# Mutations in a minibinder against a heterokaryon incompatibility domain-containing protein

Target sequence: MRLINTRTYQLEEFHDEHQVKYAILSHRREDQEVLFKDMATGVDQDHIRNKTGWYKIQKTCEHAEKDGLHYAWVDTCCIDKSSSAELQEAINSMFRWYAKAEVCYAYLSDVSRPVRWFPKIFGLASRMAQDLVNSQWFKRGWTLQELLAPTQVIFFDAD

Starting binder sequence: MIRIRKNPDLTLYVELTNPDDEDDYVAVTVPVDNEDGSGFTAEAYANALRVAMRELYKKELSQ

This is the structural model for those sequences.
């Protein structure tokens, strides 16, 4: 299992999910995600930091640090998809990795606008509840396991 | 900010928090129905969210 060091953004390898406390990101995969090769090359390069997906990595690590966690898992950069063995392990293990994580951060891709917090949070909670009972959760780009497996989930946005 | 946590006592904790003021929040703890082994289901999460939403609306009206 490979994790991001939340302070250095370096990838570190662990035997399994029981060796370490970590945060896990739930997100909709979009264009210009930060990939395994980007993390392995080093994230100090401008072309990596200019990817739209960089914000999600940065915020995940910042939230993890605030929660006293020094490692985070993000599927787009922690899995070497060029390795068939590693990809198969990740597919078979994802439920356990979401379940064992100390916290799941769920990134909302909605762009932040000047809105009072009550209408924003109330509306979001209402849509989430409706999507869950109407079997519409898949439209968010997340699997239901990413919501239900973790002990806790925190939803955050660009703010 | 929305936080949802499963508790060992078969309850769901839901917190709706002003991201600019951590003291400005509502929180609820809602039992899950597990008579058929369906405890922490999508419907249980939806119900807990709706309970939290009602508390947030009450807080807003009391201003």
């Amino acid at each position: 299992m490979r994790l991001i060091n939340t302070r250095t953004y370096q990838l570190e390898e662990f035997h399994d999910e029981h060796q370490v406390k970590y945060a896990i990101l739930s997100h909709r995969r979009e264009d210009q995600e930060v990939l395994f090769k980007d993390m392995a090359t080093g994230v100090d390069q401008d072309h990596i930091r200019n990817k739209t997906g960089w914000y999600k990595i940065q915020k995940t690590c910042e939230h993890a640090e605030k929660d006293g966690l020094h490692y985070a898992w993000v599927d787009t950069c922690c899995i070497d998809k060029s390795s068939s063995a590693e990809l198969q392990e990740a597919i078979n293990s994802m439920f356990r990795w979401y379940a064992k994580a100390e916290v799941c951060y769920a990134y909302l891709s909605d762009v932040s606008r000047p809105v009072r917090w009550f209408p924003k949070i109330f509306g979001l909670a209402s849509r989430m509840a409706q999507d869950l009972v109407n079997s519409q959760w898949f439209k968010r780009g997340w699997t239901l396991q990413e919501l239900l497996a973790p002990t806790q989930v925190i939803f955050f946005d660009a703010d | 900010m929305i936080r949802i946590r499963k508790n060992p006592d078969l309850t769901l904790y839901v917190e709706l928090t002003n991201p600019d003021d951590e003291d400005d929040y509502v929180a609820v703890t809602v039992p899950v129905d597990n008579e058929d082994g369906s405890g922490f289901t999508a419907e249980a999460y939806a119900n807990a969210l709706r309970v939290a939403m009602r508390e947030l609306y009450k807080k807003e009206l009391s201003q």

The target is a heterokaryon incompatibility domain-containing protein from leotiomyceta, and the sequence may represent one domain. The site combines a largely hydrophobic helical surface, including Phe122, Leu132 and Leu148, with a strand running from Gln152 to Phe155. The 63-residue binder pairs its first strand with that strand and lays its helix against the helical surface. All residues numbered above 63 belong to the target.

Structures and effects here are computed, with each outcome called from a predicted interface score and nothing measured in a laboratory. Each mutant is made from, and compared with, the best design so far, termed the incumbent.

## p.Met53Thr

The p.Met53Thr mutant is predicted to bind better than the starting design. Met53, on the binder's helix, rests against target Phe122, Ala125 and Ser126. Threonine keeps the first two contacts, and binder Leu16 now reaches Ala125. A shorter side chain may let the binder settle more comfortably against this helix. The mutant becomes the incumbent.

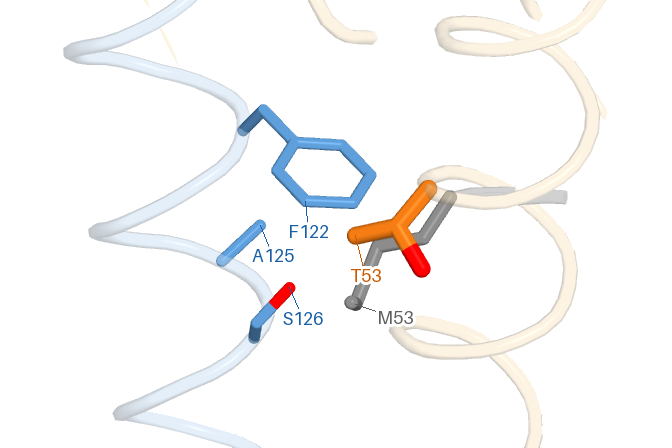
The p.Met53Thr mutation beside target Phe122, Ala125 and Ser126, with the old side chain in gray, the new one in orange and target residues in blue. Only one of the repeated predictions is pictured each time, with dashes for its possible hydrogen bonds; some don't hold up in repeat predictions, and the text doesn't count them.

## p.Arg50Glu

With p.Arg50Glu, the design is inferior by the score. Arg50, also on the helix, only grazes target Ala129, Gln130 and Val133, whereas glutamate lies against Ala129. The charge reversal may be unfavorable, but the contacts show no clear cause. Arg50 stays.

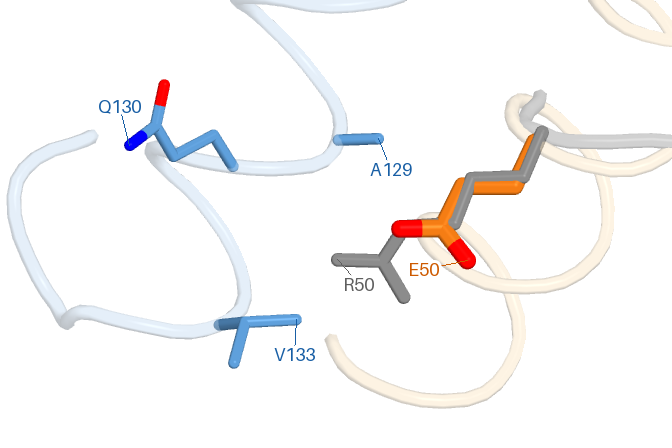
The p.Arg50Glu mutation with target Ala129, Gln130 and Val133.

## p.Tyr45Pro + p.Tyr57Arg

This pair is predicted to bind far worse, and is discarded. In the incumbent's helix, Tyr45 covers target Leu147 and Leu148, while Tyr57 meets Phe122. The mutant cannot be placed reliably on the target. It loses two aromatic rings and gains a proline that could distort the helix, and these effects cannot be separated here.

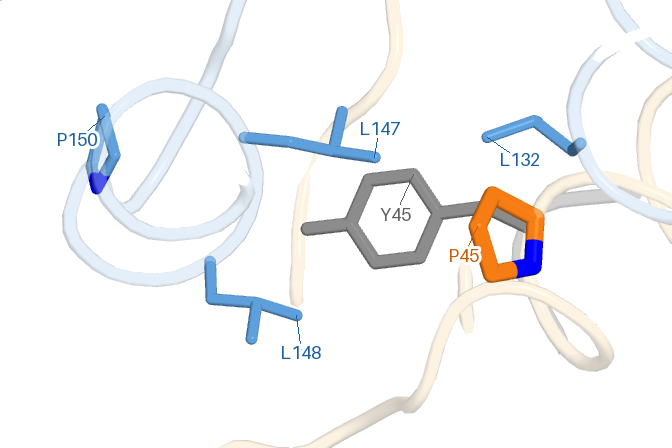
The p.Tyr45Pro mutation with target Leu132, Leu147, Leu148 and Pro150.

## p.Lys6Asn

The p.Lys6Asn mutant is far inferior by the score. Lys6, in the binder's first strand, hydrogen-bonds to the backbone of target Leu148 and both contacts and forms a backbone pairing with Thr151. With asparagine, no dependable binding geometry emerges. The shorter, neutral side chain probably cannot reach the backbone as lysine does, and Lys6 is kept.

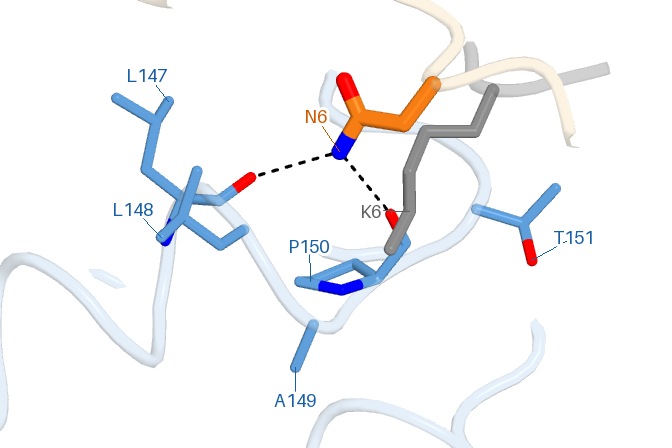
The p.Lys6Asn mutation beside target Leu147 through Thr151.

## p.Tyr45Lys

On its own, p.Tyr45Lys is predicted to bind far worse. The tyrosine ring lies against target Leu147 and Leu148, and with lysine the binder's position becomes uncertain. A flexible, charged side chain is presumably a poor cover for two leucines. Changing this position alone is enough for a large loss, so the incumbent stands.

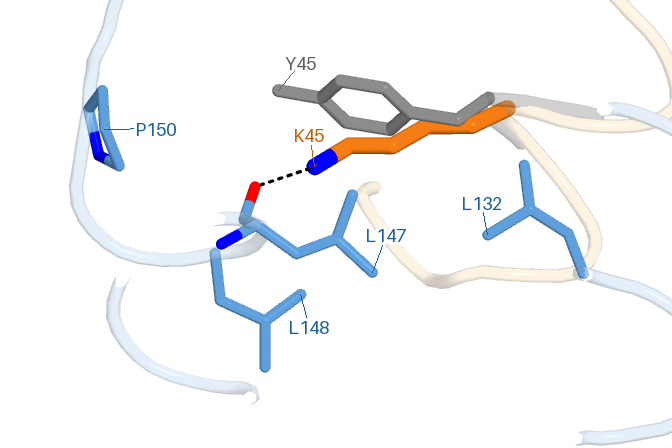
The p.Tyr45Lys mutation with target Leu132, Leu147, Leu148 and Pro150.

## p.Ala42Pro + p.Leu49Phe

Together, p.Ala42Pro and p.Leu49Phe are superior by the score. Early in the binder's helix, Ala42 contacts target Leu132 and Leu144, whereas proline contacts Leu144 and Leu148. Further along, Leu49 meets Met128 and Ala129, whereas phenylalanine meets Met128 and Leu132. Binder Ile2 gains Met128 and Arg5 gains Thr151, while Ile4 loses Phe155 and Leu16 loses Ala125.

Proline is often tolerated near the start of a helix, and the larger ring at position 49 may fill the hydrophobic surface more completely. Neither mutation can be credited individually, and both are carried forward.

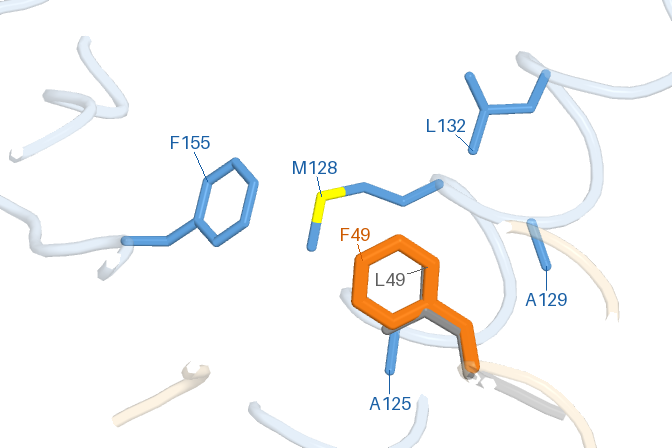
The p.Leu49Phe mutation among target Ala125, Met128, Ala129, Leu132 and Phe155.

## p.Met1Leu + p.Tyr57Thr

This double mutant is predicted to bind worse than the new incumbent. Met1 opens the binder's first strand and leans on target Ile154, which leucine merely brushes, along with Ile121, Phe155 and Phe156. On the helix, Tyr57 now has only marginal contact with Phe118 and Phe122, and threonine skims Phe122 alone. Looser packing at either position could account for the loss. Neither mutation is retained.

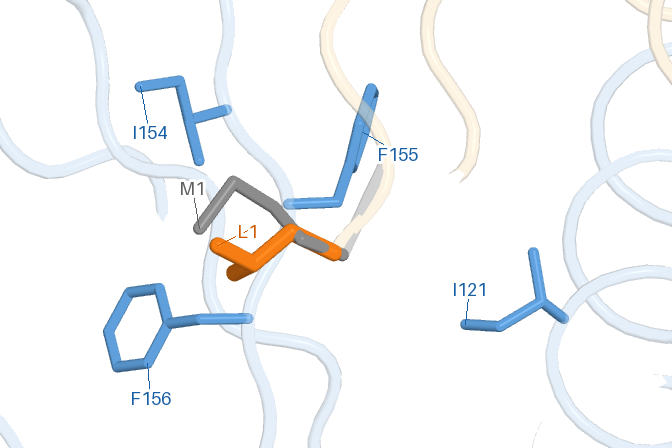
The p.Met1Leu mutation with target Ile121, Ile154, Phe155 and Phe156.

## p.Glu60Tyr

By the score, p.Glu60Tyr is far inferior. Both glutamate and tyrosine contact target Phe118 from the end of the binder's helix. At the strand, however, binder Arg3 loses its hydrogen bond to Gln152 and Arg5 loses Thr151 and Gln152, although Ile4 regains Phe155. The ring may shift the whole binder at the expense of those contacts. Glu60 remains.

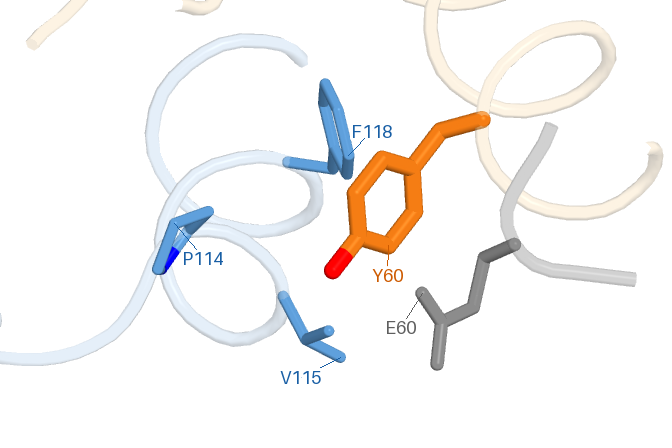
The p.Glu60Tyr mutation near target Pro114, Val115 and Phe118, with the old binder superposed on the new pose.

## p.Tyr45Asn

The p.Tyr45Asn mutant is predicted to bind far worse, and is set aside. Tyrosine's packing on target Leu147 and Leu148 gives way to a complex that cannot be modelled with confidence. Since neutral asparagine fares badly as well as charged lysine, the likely shared problem is loss of the broad aromatic surface.

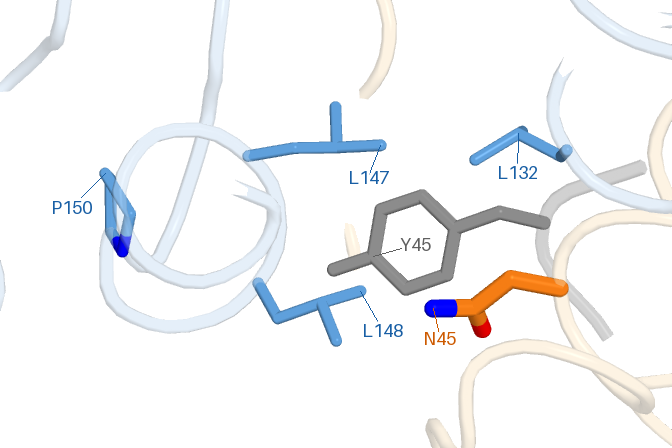
The p.Tyr45Asn mutant superposed on the earlier design's pose, with target Leu132, Leu147, Leu148 and Pro150.

## p.Ile4Met + p.Phe49Met

The combination of p.Ile4Met and p.Phe49Met is far inferior by the score. In the strand, Met4 preserves the backbone hydrogen bond to target Val153 and adds Phe155. In the helix, Met49 keeps Met128 and Leu132 and adds Ala129. Binder Arg3 gains packing on Gln152, but Ile2 loses Ile121 and Met128. The flexible methionines may seat Ile2 less well despite their own added contacts. Both are dropped.

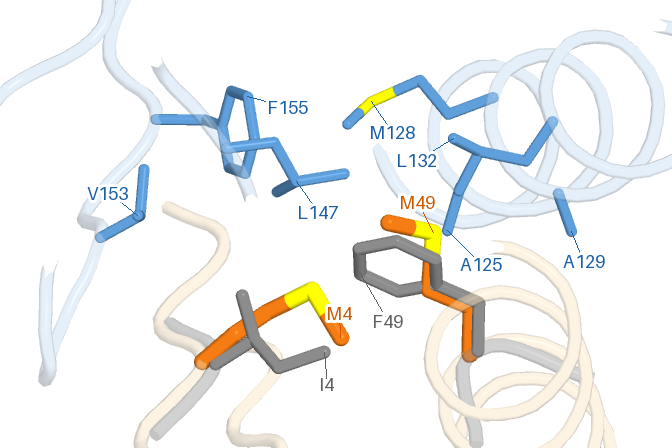
The p.Ile4Met and p.Phe49Met mutations with target residues including Met128, Ala129, Leu132, Val153 and Phe155.

## p.Glu60Phe

With p.Glu60Phe, the binder is predicted to bind far worse. Glu60 lies against target Phe118, but the phenylalanine mutant has no trustworthy placement. Together with the tyrosine result, this suggests that aromatic bulk, loss of the negative charge, or both are costly here. The incumbent is unchanged.

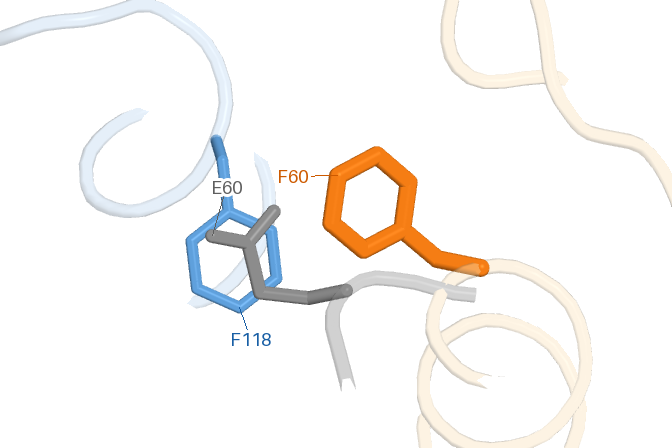
The p.Glu60Phe mutant superposed on the earlier design's pose, beside target Phe118.

## p.Pro42Ile + p.Thr53Glu

This pair is about level with the incumbent by the score. Ile42 retains target Leu144 but loses Leu148. Glu53 keeps Phe122 and Ala125, extends to Gly123 and Ser126, and hydrogen-bonds to the Ser126 side chain and the backbone of Gly123, Ala125 and Ser126.

Binder Phe49 and Tyr57 gain packing, while Ile2 loses Ala125 and Met128, and Leu16 loses Ile121. Gains and losses may cancel, or the cost of burying a carboxylate may offset its hydrogen bonds. Pro42 and Thr53 stay.

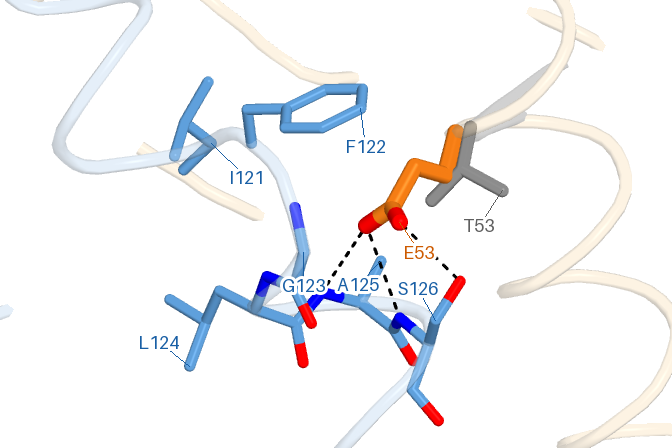
The p.Thr53Glu mutation along target Ile121 through Ser126.

## p.Phe49Leu + p.Tyr57Leu

These two helix mutations yield a design that is predicted to bind far worse. Phe49 sits against target Met128 and Leu132, and Tyr57 lightly touches Phe118 and Phe122, but the mutant has no well-defined position. Earlier designs tolerate Leu49, so the cause may involve position 57 or the pairing of Leu49 with Pro42. Both aromatic residues are kept.

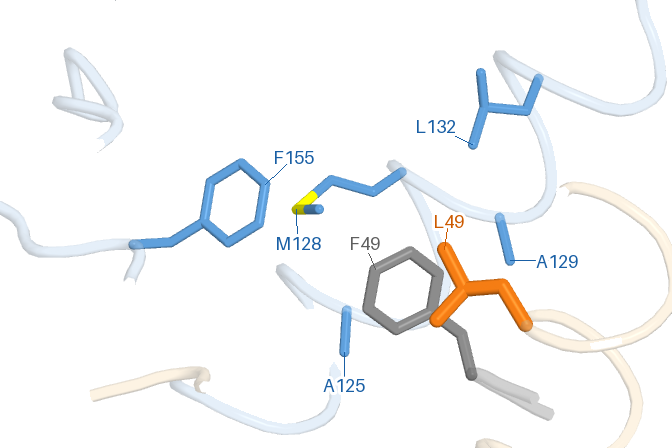
The p.Phe49Leu mutation among target Ala125, Met128, Ala129, Leu132 and Phe155.

## p.Arg50Trp + p.Glu60Tyr

The score rates this double mutant far inferior, and it is not adopted. In the incumbent, Arg50 skims target Ala129 and Val133, and Glu60 contacts Phe118. The mutant's arrangement on the target is unresolved. Because p.Glu60Tyr alone already causes a large loss, little can be concluded about tryptophan at position 50.

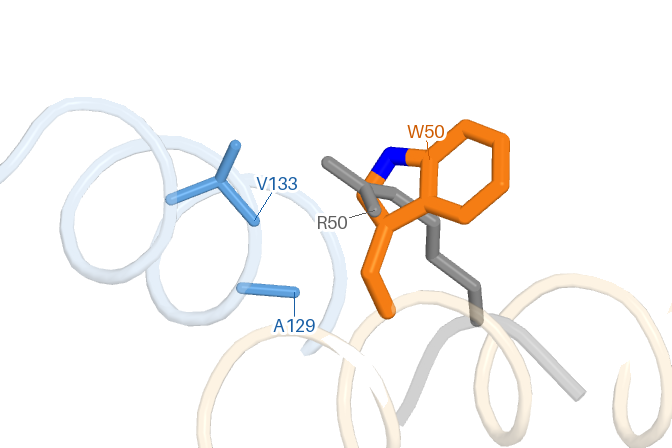
The p.Arg50Trp mutation with target Ala129 and Val133.

## p.Ile2Leu

The p.Ile2Leu mutant is predicted to bind far worse. Binder Ile2 nestles among target Ile121, Leu124, Ala125, Met128 and Phe155, and pairs with the Phe155 backbone. Leucine gives no reliable model of the complex. The two residues are isomers, so shape probably matters: isoleucine's β-branch favors strand geometry and may fit this pocket more closely. Ile2 is retained.

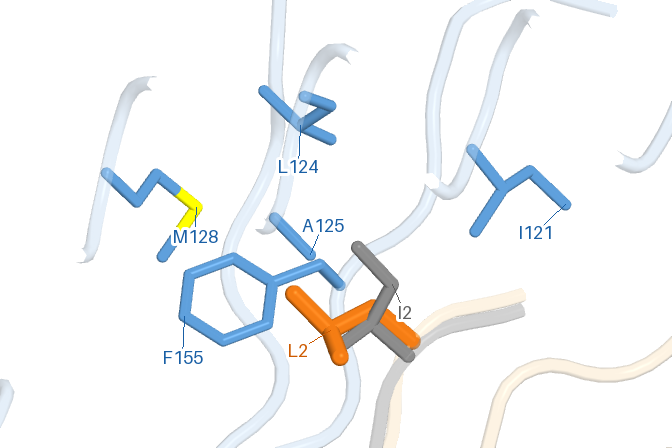
The p.Ile2Leu mutation among target Ile121, Leu124, Ala125, Met128 and Phe155.

## p.Arg5Gln

With p.Arg5Gln, the binder is predicted to bind about as well as before. Arg5, in the first strand, lies along target Thr151 and Gln152, and glutamine keeps only Gln152. Neither the positive charge nor this Thr151 contact appears essential. With no gain, the incumbent keeps arginine.

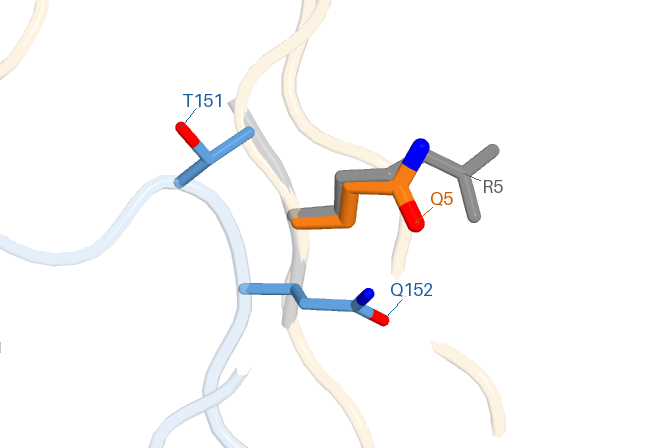
The p.Arg5Gln mutation with target Thr151 and Gln152.

## p.Ala46Val

The p.Ala46Val mutant is inferior by the score. Ala46 faces target Ala129 and Leu132 from the binder's helix, and valine adds Val133. Binder Phe49 gains Ala129, while Pro19, in a loop, loses Trp117. Valine may crowd the closely apposed helices, and it favors helical structure less than alanine does. Ala46 remains.

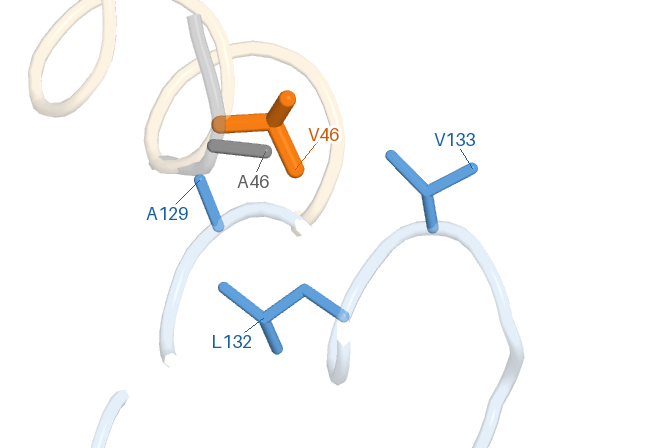
The p.Ala46Val mutation with target Ala129, Leu132 and Val133.

## p.Leu61Ala

The p.Leu61Ala mutant is predicted to bind better and becomes the incumbent. Neither leucine nor alanine makes a consistent target contact from this position near the end of the helix. The contacts therefore do not explain the gain, which may arise indirectly within the binder.

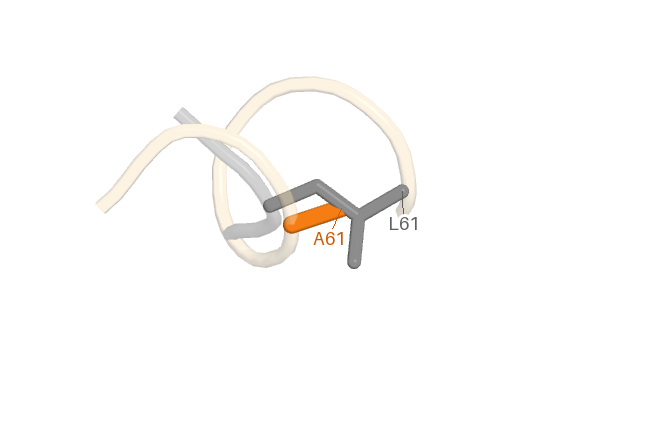
The p.Leu61Ala mutation, with no target residue near enough to be drawn.

## p.Lys6Ile + p.Asp24Ala

This combination is far inferior by the score. Lys6 hydrogen-bonds to the backbone of target Leu148 and Ala149 and pairs with Thr151, while Asp24, in a binder loop, touches and hydrogen-bonds to Trp117. Neither replacement side chain can form hydrogen bonds, and the mutant's placement is uncertain. The result agrees with p.Lys6Asn but does not isolate the role of Asp24. Both mutations are discarded.

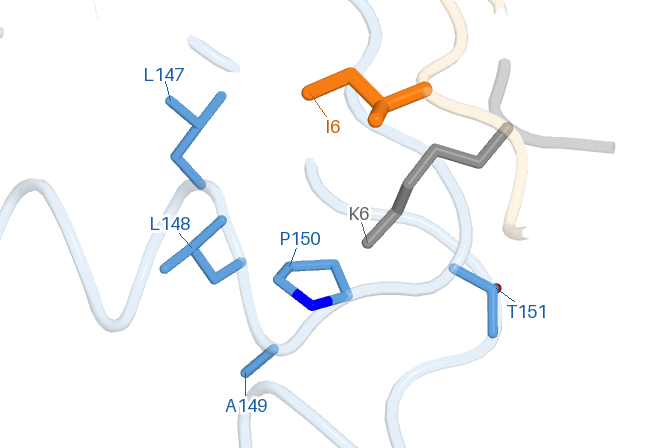
The p.Lys6Ile mutation beside target Leu147 through Thr151.

## The final design

The best design overall carries p.Ala42Pro + p.Leu49Phe + p.Met53Thr + p.Leu61Ala. It is predicted to bind far better than the starting design, and its interface is modelled with confidence.

Final binder sequence: MIRIRKNPDLTLYVELTNPDDEDDYVAVTVPVDNEDGSGFTPEAYANAFRVATRELYKKEASQ

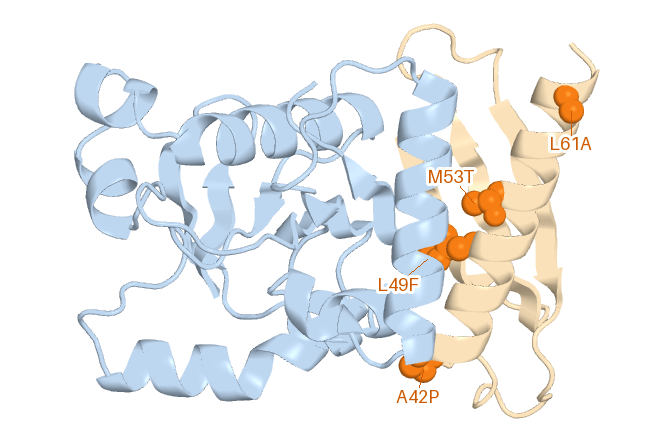
The whole final complex, with the target in pale blue, the binder in pale orange and side chains that differ from the start as orange spheres.

## What the target wants from a binder

The predictions favor a binder strand paired with target Phe155, Val153 and Thr151 through positions 2, 4 and 6. Position 2 prefers isoleucine in its hydrophobic pocket, even over leucine. Position 6 prefers lysine, which reaches the backbone of Leu148 and Ala149, while position 5 tolerates glutamine.

On the binder's helix, they favor aromatic Tyr45 over target Leu147 and Leu148, small Ala46 against Ala129 and Leu132, and threonine over methionine at position 53, beside Phe122 and Ala125. Pro42 and Phe49 are favored as a pair on the leucine- and methionine-lined surface, and Ala61 helps without a steady contact. Binder Asn18, Pro19 and Asp24 meet Trp117, though their individual value is untested.

The predictions argue against lysine or asparagine at position 45, asparagine at 6, valine at 46, glutamate at 50, and tyrosine or phenylalanine in place of Glu60. Every mutant lacking Tyr57 also fares worse, though always with a second mutation. Added contacts alone are a poor guide, since several mutants gain them locally, lose others elsewhere and are predicted to bind no better.